Student: This site mixes aromatic rings with charged and polar groups, so how does a binder cover the greasy parts without stranding the polar ones? The target is a SnoaL-like domain-containing protein from Flavobacteriales, possibly just one domain of it: MIQSVNGEVNNATLIQSVMSAYCRRLDLQQWEDWRFLMSDDATFEFENVEGQRIAYFNDPTEFIKVCIDHLKDTVTVHHLHNSEILSMDEGSAEVVWAMEDRLYFSKTDSREESYFHGYGHYHISFVKNTEKWLISKLKLKRVRMEQQ

The starting design is a 93-residue minibinder: GESRSLRYIRITPLELIEAENGKLRYKFKVRIRDDERKKEVEVEIEIDLKEHGGNWGALYREAKEEAIKKANEKAKELGFPPVDRKDTQFFGF

Predicted complex (target, then binder):
Amino acid sequence: MIQSVNGEVNNATLIQSVMSAYCRRLDLQQWEDWRFLMSDDATFEFENVEGQRIAYFNDPTEFIKVCIDHLKDTVTVHHLHNSEILSMDEGSAEVVWAMEDRLYFSKTDSREESYFHGYGHYHISFVKNTEKWLISKLKLKRVRMEQQ
Amino acid sequence: GESRSLRYIRITPLELIEAENGKLRYKFKVRIRDDERKKEVEVEIEIDLKEHGGNWGALYREAKEEAIKKANEKAKELGFPPVDRKDTQFFGF
């Protein structure tokens, strides 16, 4: 039982731990371990600050392939902030996190540091598979995006 | 000798557009900056996408490659030297 250290840890704590692991494994580029947080049918959607879809993936393997290519030679920092549980029952949950991230792109022949810094809200749907909570839907709605 | 480029191309996806005939288009903003020349321009570009049979990962990868290609074509048109893929930056997921 992967998430059942003892059957007494409440679901909100387990879900918080899953999303914390999502951010850490993404930052460490631990792609195989990152995949284990996602259900097989998980979807991922990204909206800009105007609410327009700028990316969508309905296959976790394809999403991860894009991330590997995107983040080659990049240092990322993803931080979760306050969360809001919108709904929760025995086998599913909907939670929103305020978040921010920074991507530091490798210096090339340029001496100028370049980075992306974004703020948004992760809208996450979770499903419970036996004793393990998995991400079944992730939507990132950007509030602000800065590039330098 | 060889000159070194202090140039970035930054590509910001703006919208994935489903046209009335069922074709997909991607609109993105390209910011081309050359610090050596102290020049910066920003343009919007749209590209047409091939059918990928519901494989959204393949669609995004095509969009990214076409965006890089179009950005470099635009850079050349505007008198900027091309940049390697590693100097082309996208926003975070």
């Amino acid at each position: 039982m992967i998430q059942s250290v003892n059957g007494e840890v409440n679901n909100a704590t387990l879900i918080q731990s899953v999303m914390s692991a999502y951010c850490r494994r993404l930052d460490l580029q631990q792609w195989e371990d990152w995949r284990f947080l996602m259900s097989d049918d998980a979807t991922f959607e990204f909206e800009n600050v105007e609410g327009q879809r700028i990316a969508y993936f309905n296959d976790p393997t394809e999403f991860i392939k894009v991330c590997i290519d995107h983040l080659k030679d990049t240092v990322t920092v993803h931080h979760l902030h306050n969360s809001e549980i919108l709904s929760m029952d025995e086998g599913s949950a909907e939670v929103v996190w305020a978040m921010e991230d920074r991507l530091y792109f490798s210096k090339t022949d340029s001496r100028e540091e370049s980075y992306f810094h974004g703020y948004g809200h992760y809208h996450i749907s979770f499903v419970k598979n036996t004793e393990k909570w998995l991400i079944s839907k992730l939507k990132l709605k950007r509030v602000r995006m800065e590039q330098q | 000798g060889e000159s070194r480029s202090l140039r970035y191309i930054r590509i910001t996806p703006l919208e994935l557009i489903e046209a009335e005939n069922g074709k997909l288009r991607y609109k993105f903003k390209v910011r081309i900056r050359d610090d050596e020349r102290k020049k910066e321009v920003e343009v919007e570009i749209e590209i047409d996408l091939k059918e990928h049979g519901g494989n959204w990962g393949a669609l995004y990868r095509e969009a990214k490659e076409e965006a890089i290609k179009k950005a470099n074509e635009k850079a050349k048109e505007l008198g900027f030297p091309p940049v390697d893929r590693k100097d082309t930056q996208f926003f975070g997921f």

Tutor: Burying nonpolar surface generally helps, while burying a polar group without a partner carries a cost. Every structure and every change in binding here is a computed prediction, unconfirmed by measurement. Each trial mutates the binder and is compared with the parent sequence, the best design up to that point.

Student: What does Gly57 to Ala do, in the binder's first helix?

Tutor: It comes out far ahead in the prediction and joins the parent sequence. Glycine only grazes the target's Phe57, Glu62 and Val66. Alanine rests against target Lys65, and its backbone hydrogen-bonds to Glu62. The binder repositions, losing a salt bridge while its Trp56 gains hydrogen bonds. The methyl group probably improves the fit and steadies the helix.

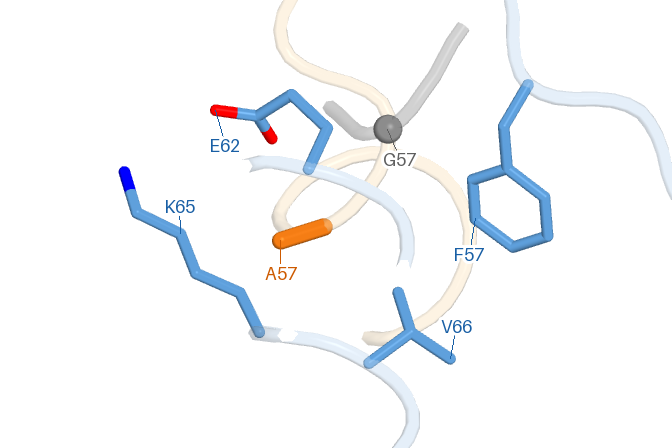
Gly57 to Ala near target Phe57, Glu62, Lys65 and Val66, with the old side chain gray, the new one orange and target residues blue. Dashes in these pictures mark polar contacts in a single prediction; the text goes by what most predictions agree on, which may be fewer bonds.

Student: And Leu16 to Val, in the first strand?

Tutor: Predicted binding is much weaker. Leucine touches target Arg53, and their backbones hydrogen-bond. Valine loses both interactions and meets Ile54 as the binder moves. Valine generally suits strands, so the trouble may be its shorter reach or early branching.

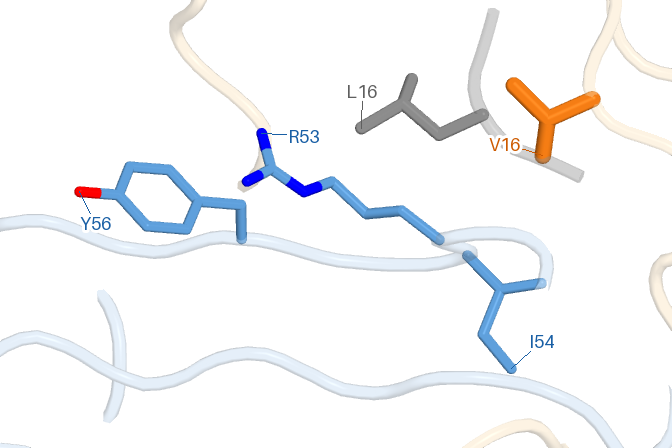
Leu16 to Val, with target Arg53, Ile54 and Tyr56.

Student: What about Tyr60 to Trp, in the first helix?

Tutor: The prediction is about level, so tyrosine stays. It lies against the target's Ala55 and Phe57 and hydrogen-bonds to the backbone of target Tyr56. Tryptophan instead bonds to the Ile54 backbone and touches His70. The binder resettles and gains salt bridges elsewhere, but gains and losses seem to cancel.

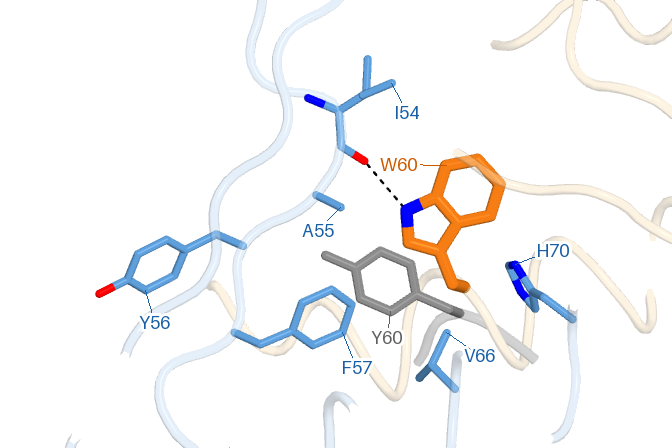
Tyr60 to Trp among target Ile54, Ala55, Tyr56, Phe57, Val66 and His70.

Student: How does Gly92 to His fare, in the loop at the binder's tail?

Tutor: It comes out ahead in the prediction and is carried forward. Glycine offers only a backbone hydrogen bond to target Arg142. Histidine gives that up to lie against target His70 and hydrogen-bond with it. Having a side chain here plausibly helps, though the binder also shifts, bringing its Leu16 against target Ile54 and Ala55.

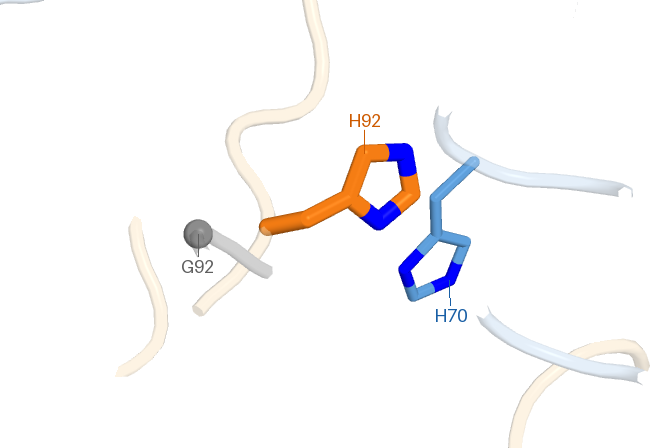
Gly92 to His beside target His70, with the old binder laid onto the new pose.

Student: What happens with Glu15 to Asp, in the first strand?

Tutor: Predicted binding is weaker, and glutamate stays. Both acids touch target Gln52, so the contacts don't explain the difference. Aspartate is generally less comfortable in a strand, which may matter.

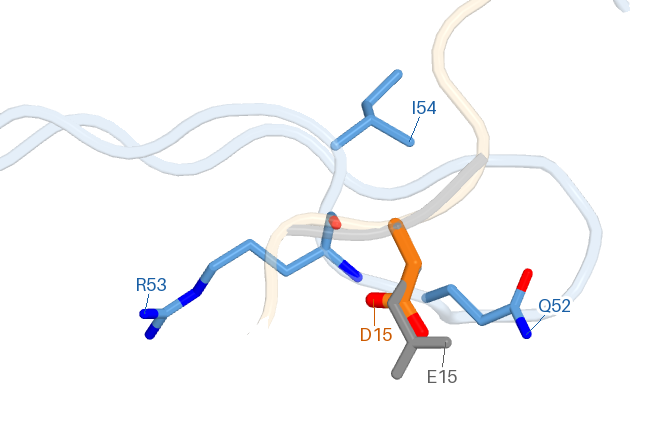
Glu15 to Asp, with target Gln52, Arg53 and Ile54.

Student: And Leu16 to Val, now that the parent sequence has His92?

Tutor: It falls far behind in the prediction. Leucine spans the target's Arg53, Ile54 and Ala55, whereas valine keeps only Ile54 and loses the backbone pairing with Arg53. The binder moves, and its Leu14 loses a backbone hydrogen bond to target Asn48, suggesting that the disturbance spreads along the strand.

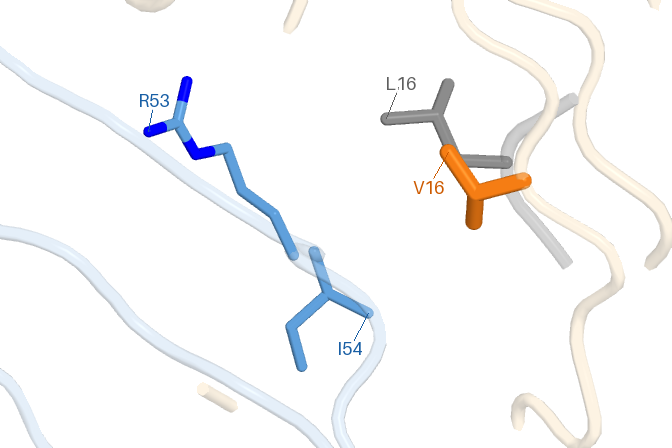
Leu16 to Val near target Arg53 and Ile54, with the old binder overlaid on the new pose.

Student: What about Ser3 to Lys, in the opening loop, together with His92 to Ile?

Tutor: Predicted binding is stronger, and both enter the parent sequence. Neither residue at position 3 makes lasting contact with the target. Isoleucine stays against target His70 without histidine's hydrogen bond. A nonpolar surface may suit that ring, but this trial cannot divide the credit between the mutations.

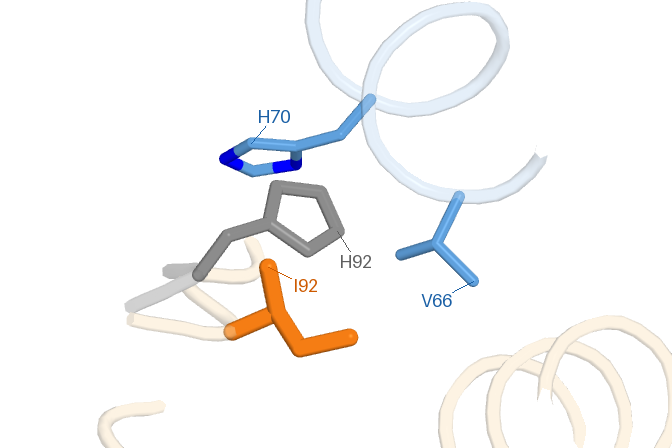
His92 to Ile, with target Val66 and His70.

Student: What does Trp56 to Tyr do, in the first helix?

Tutor: The prediction puts it far behind. Tryptophan covers the target's Tyr56, Phe57, Asn58 and Glu62, hydrogen-bonding to Asn58 and, through its backbone, to Glu62. Tyrosine still touches Tyr56, Phe57 and Asn58, but loses Glu62 and the hydrogen bonds. This patch seems to favor the larger ring system and its particular polar geometry.

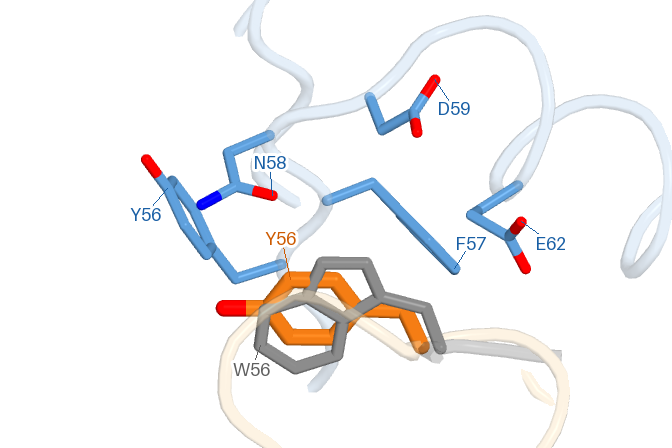
Trp56 to Tyr beside target Tyr56, Phe57, Asn58 and Glu62.

Student: Suppose Trp56 to Tyr comes with Phe91 to Pro, in the fourth strand?

Tutor: That pair has much weaker predicted binding. The tyrosine reaches only target Tyr56 and Phe57. Phenylalanine touches the target's Tyr115, Phe116 and Gln147, while proline retains just Phe116, and the displaced binder's Ile92 leaves target His70. Proline can disrupt strands, but the tyrosine alone already costs heavily, so proline's share is unclear.

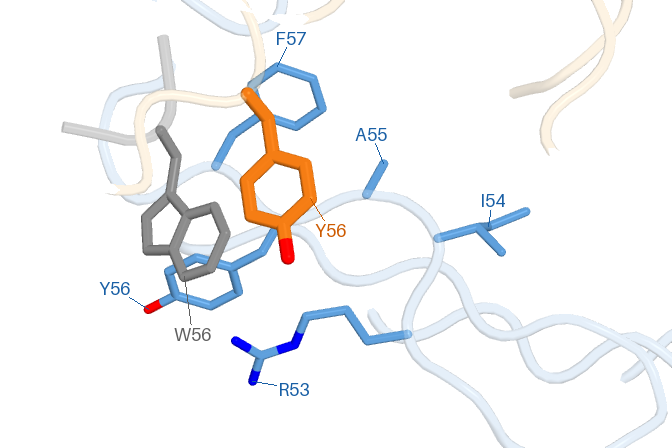
Trp56 to Tyr near target Ala55, Tyr56 and Phe57, with the old binder laid onto the new pose.

Student: And Arg31 to Lys, in the second strand?

Tutor: Predicted binding is essentially unchanged, and arginine stays. The mutation preserves the positive charge, and neither side chain consistently reaches the target.

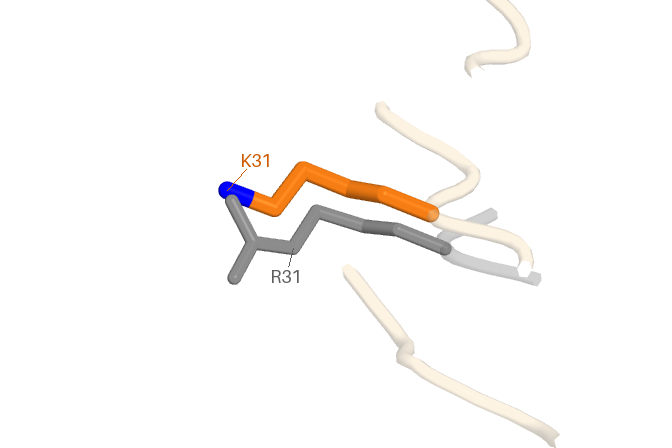
Arg31 to Lys, with no target residue close enough to draw.

Student: How about Ile92 to Thr, in the tail?

Tutor: It comes out behind in the prediction. Like isoleucine, threonine touches target His70, and it even adds a hydrogen bond to it. Taken with the glycine and histidine results, this suggests that covering His70 with enough side chain matters more than bonding to it.

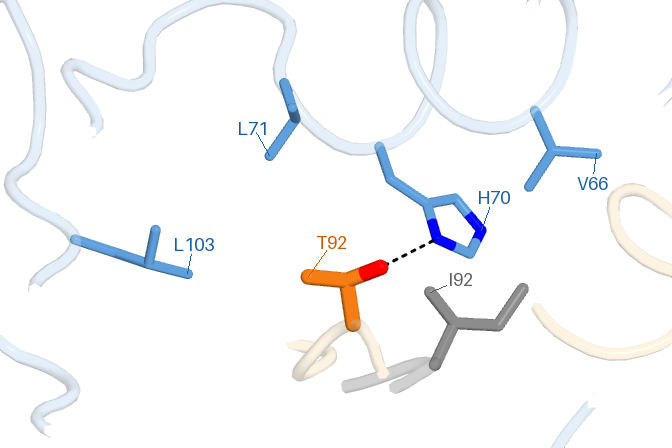
Ile92 to Thr, with target Val66, His70, Leu71 and Leu103.

Student: What does Phe93 to Gln do, at the binder's tip?

Tutor: It lands far behind in the prediction. Phenylalanine nestles among the target's Phe46, Ala55, Phe57 and Phe63. With glutamine, the binder's placement is too uncertain to describe new contacts. A polar amide is probably a poor substitute for a ring in so greasy a pocket.

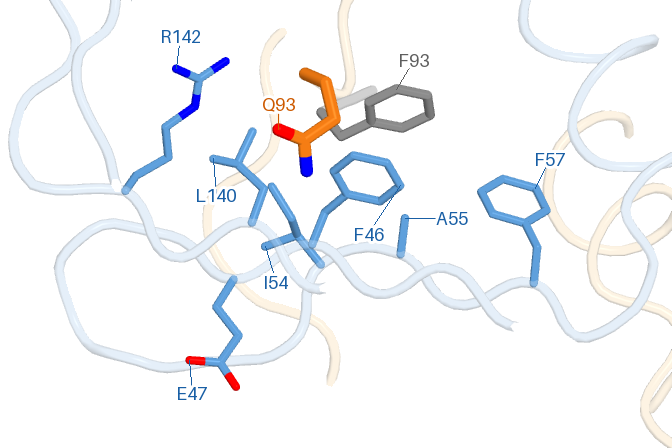
Phe93 to Gln, with target Phe46, Ala55, Phe57 and Arg142.

Student: And Leu14 to Tyr, in the first strand?

Tutor: Predicted binding is far weaker. Leucine's backbone hydrogen-bonds to target Asn48, while tyrosine holds no consistent contact. The binder shifts, its Pro13 leaving target Ile54 and its Glu15 leaving target Gln52. The ring may unsettle how this strand sits.

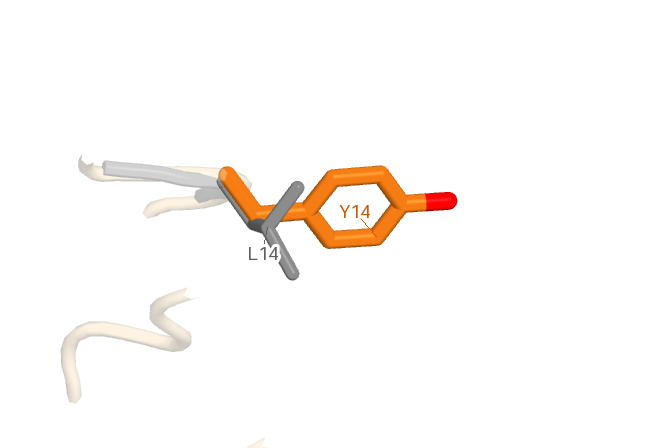
Leu14 to Tyr, with the old binder overlaid on the new pose and no target residue near enough to draw.

Student: What about Glu2 to Ser, in the opening loop?

Tutor: The prediction hardly moves, so glutamate remains. It sits near the like-charged target Asp109, whereas neutral serine just brushes Asp109 and Glu112. Any repulsion seems to matter little, perhaps because the chain end is flexible.

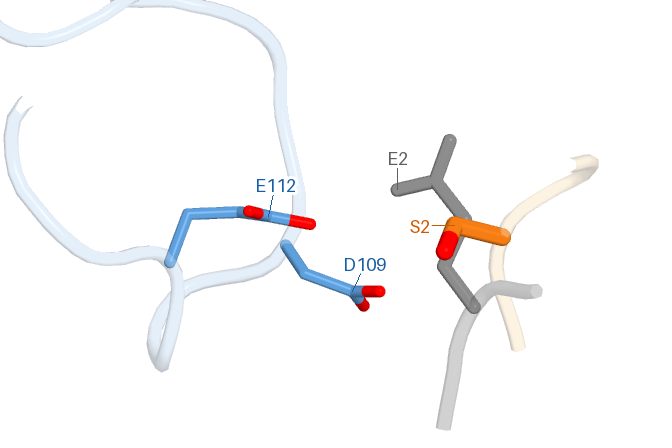
Glu2 to Ser near target Asp109 and Glu112.

Student: How does Trp56 to Gly fare?

Tutor: It comes out far behind in the prediction. Tryptophan's broad contact, from target Tyr56 to Glu62, gives way to a backbone hydrogen bond with target Tyr56. The binder moves, and its Arg10 releases target Gln147 and Gln148. As with tyrosine, lost coverage is a likely cause, and glycine may also loosen the helix.

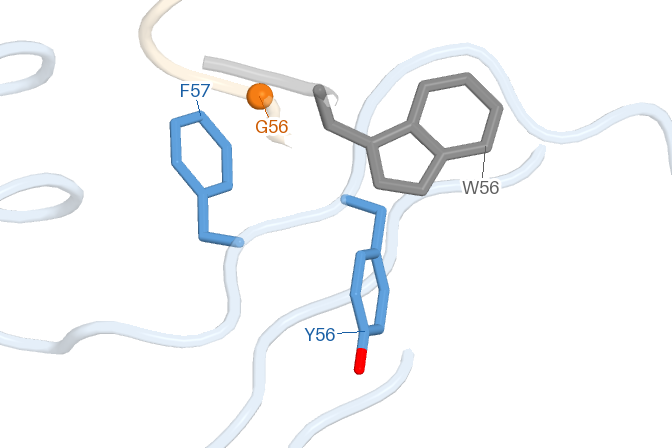
Trp56 to Gly beside target Tyr56 and Phe57, with the old binder laid onto the new pose.

Student: What if Glu15 to Asp and Leu16 to Val come together?

Tutor: Predicted binding is much weaker. Aspartate only skims target Glu50 and Gln52, where glutamate rests against Gln52. Valine keeps target Ile54, loses Ala55 and swaps the backbone bond with Arg53 for one to Gln52, suggesting that the strand slips. Each mutation also trails in the prediction on its own.

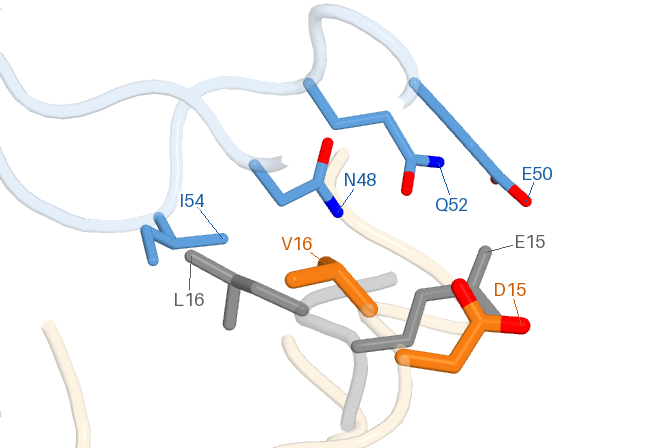
Glu15 to Asp and Leu16 to Val, with target Asn48, Glu50, Gln52 and Ile54 and the old binder overlaid on the new pose.

Student: And Leu14 to His?

Tutor: This comes out far behind in the prediction. The backbone hydrogen bond to target Asn48 survives, so the local contacts don't explain it. Farther away, the binder's Trp56 loses some hold on target Asn58 and Glu62. Since tyrosine also fares poorly, leucine may support the binder's own shape better than these polar rings.

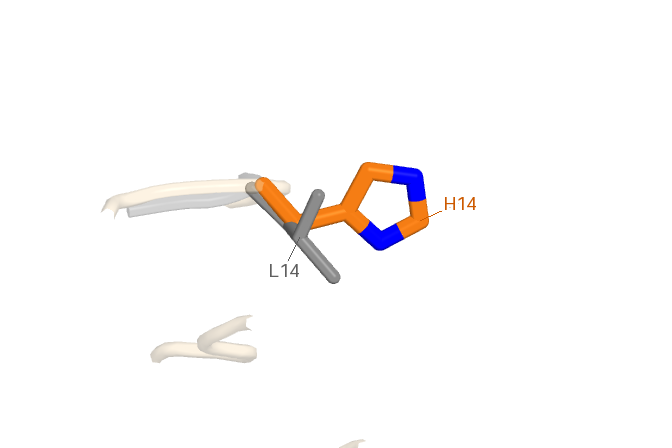
Leu14 to His, with no target residue close enough to draw.

Student: What about Leu16 to Val with Trp56 to Tyr?

Tutor: Predicted binding is far weaker. Valine again trades the backbone bond with target Arg53 for one to Gln52. As the binder shifts, tyrosine spreads along target Arg53 through Phe57 but abandons Asn58 and Glu62. Neither mutation rescues the other.

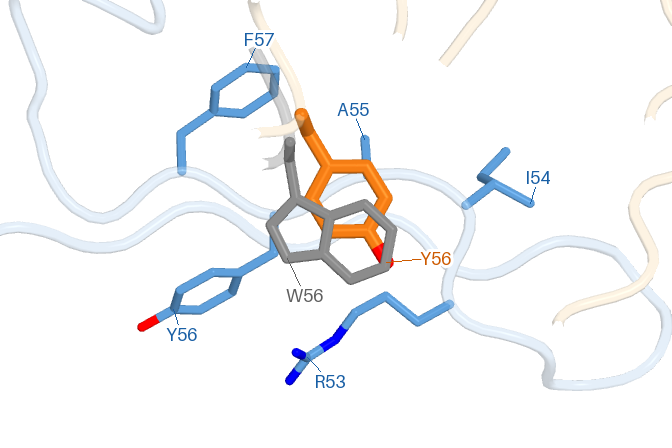
Trp56 to Tyr along target Arg53 through Phe57, with the old binder laid onto the new pose.

Student: Which design is best overall?

Tutor: The one carrying Ser3 to Lys, Gly57 to Ala and Gly92 to Ile. It comes out far ahead of the start in the prediction, with a confidently modelled interface. Its sequence is: GEKRSLRYIRITPLELIEAENGKLRYKFKVRIRDDERKKEVEVEIEIDLKEHGGNWAALYREAKEEAIKKANEKAKELGFPPVDRKDTQFFIF

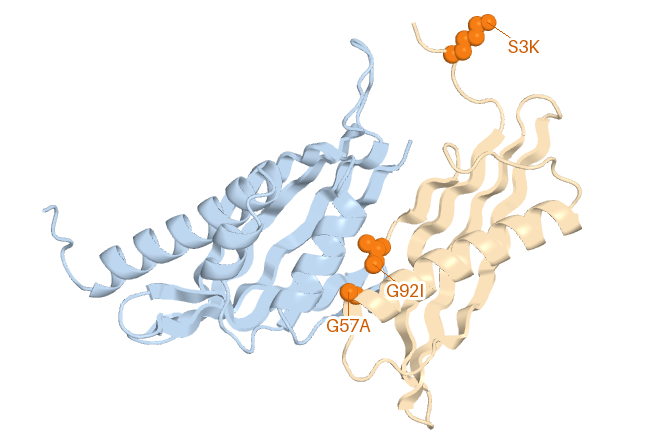
The whole final complex, with the target pale blue, the binder pale orange and side chains that differ from the start as orange spheres.

Student: So what does this target want from a binder?

Tutor: The predictions favor large aromatics at key spots: binder Phe93 in the pocket of target Phe46, Ala55, Phe57 and Phe63, and binder Trp56 across target Tyr56, Phe57, Asn58 and Glu62. In the same helix, they prefer alanine to glycine at 57 and accept tyrosine or tryptophan at 60. Position 92 does best with a sizeable nonpolar side chain against target His70, and binder Phe91 adds contact with target Tyr115 and Phe116.

They also favor keeping binder Leu14, Glu15 and Leu16, which lie along target Asn48 and Gln52 through Ala55 and supply backbone hydrogen bonds. The mutations tried at binder positions 2 and 31 make little difference. The changes to avoid are smaller side chains at 15, 16, 56 or 92, polar rings at 14, and a polar amide in place of Phe93.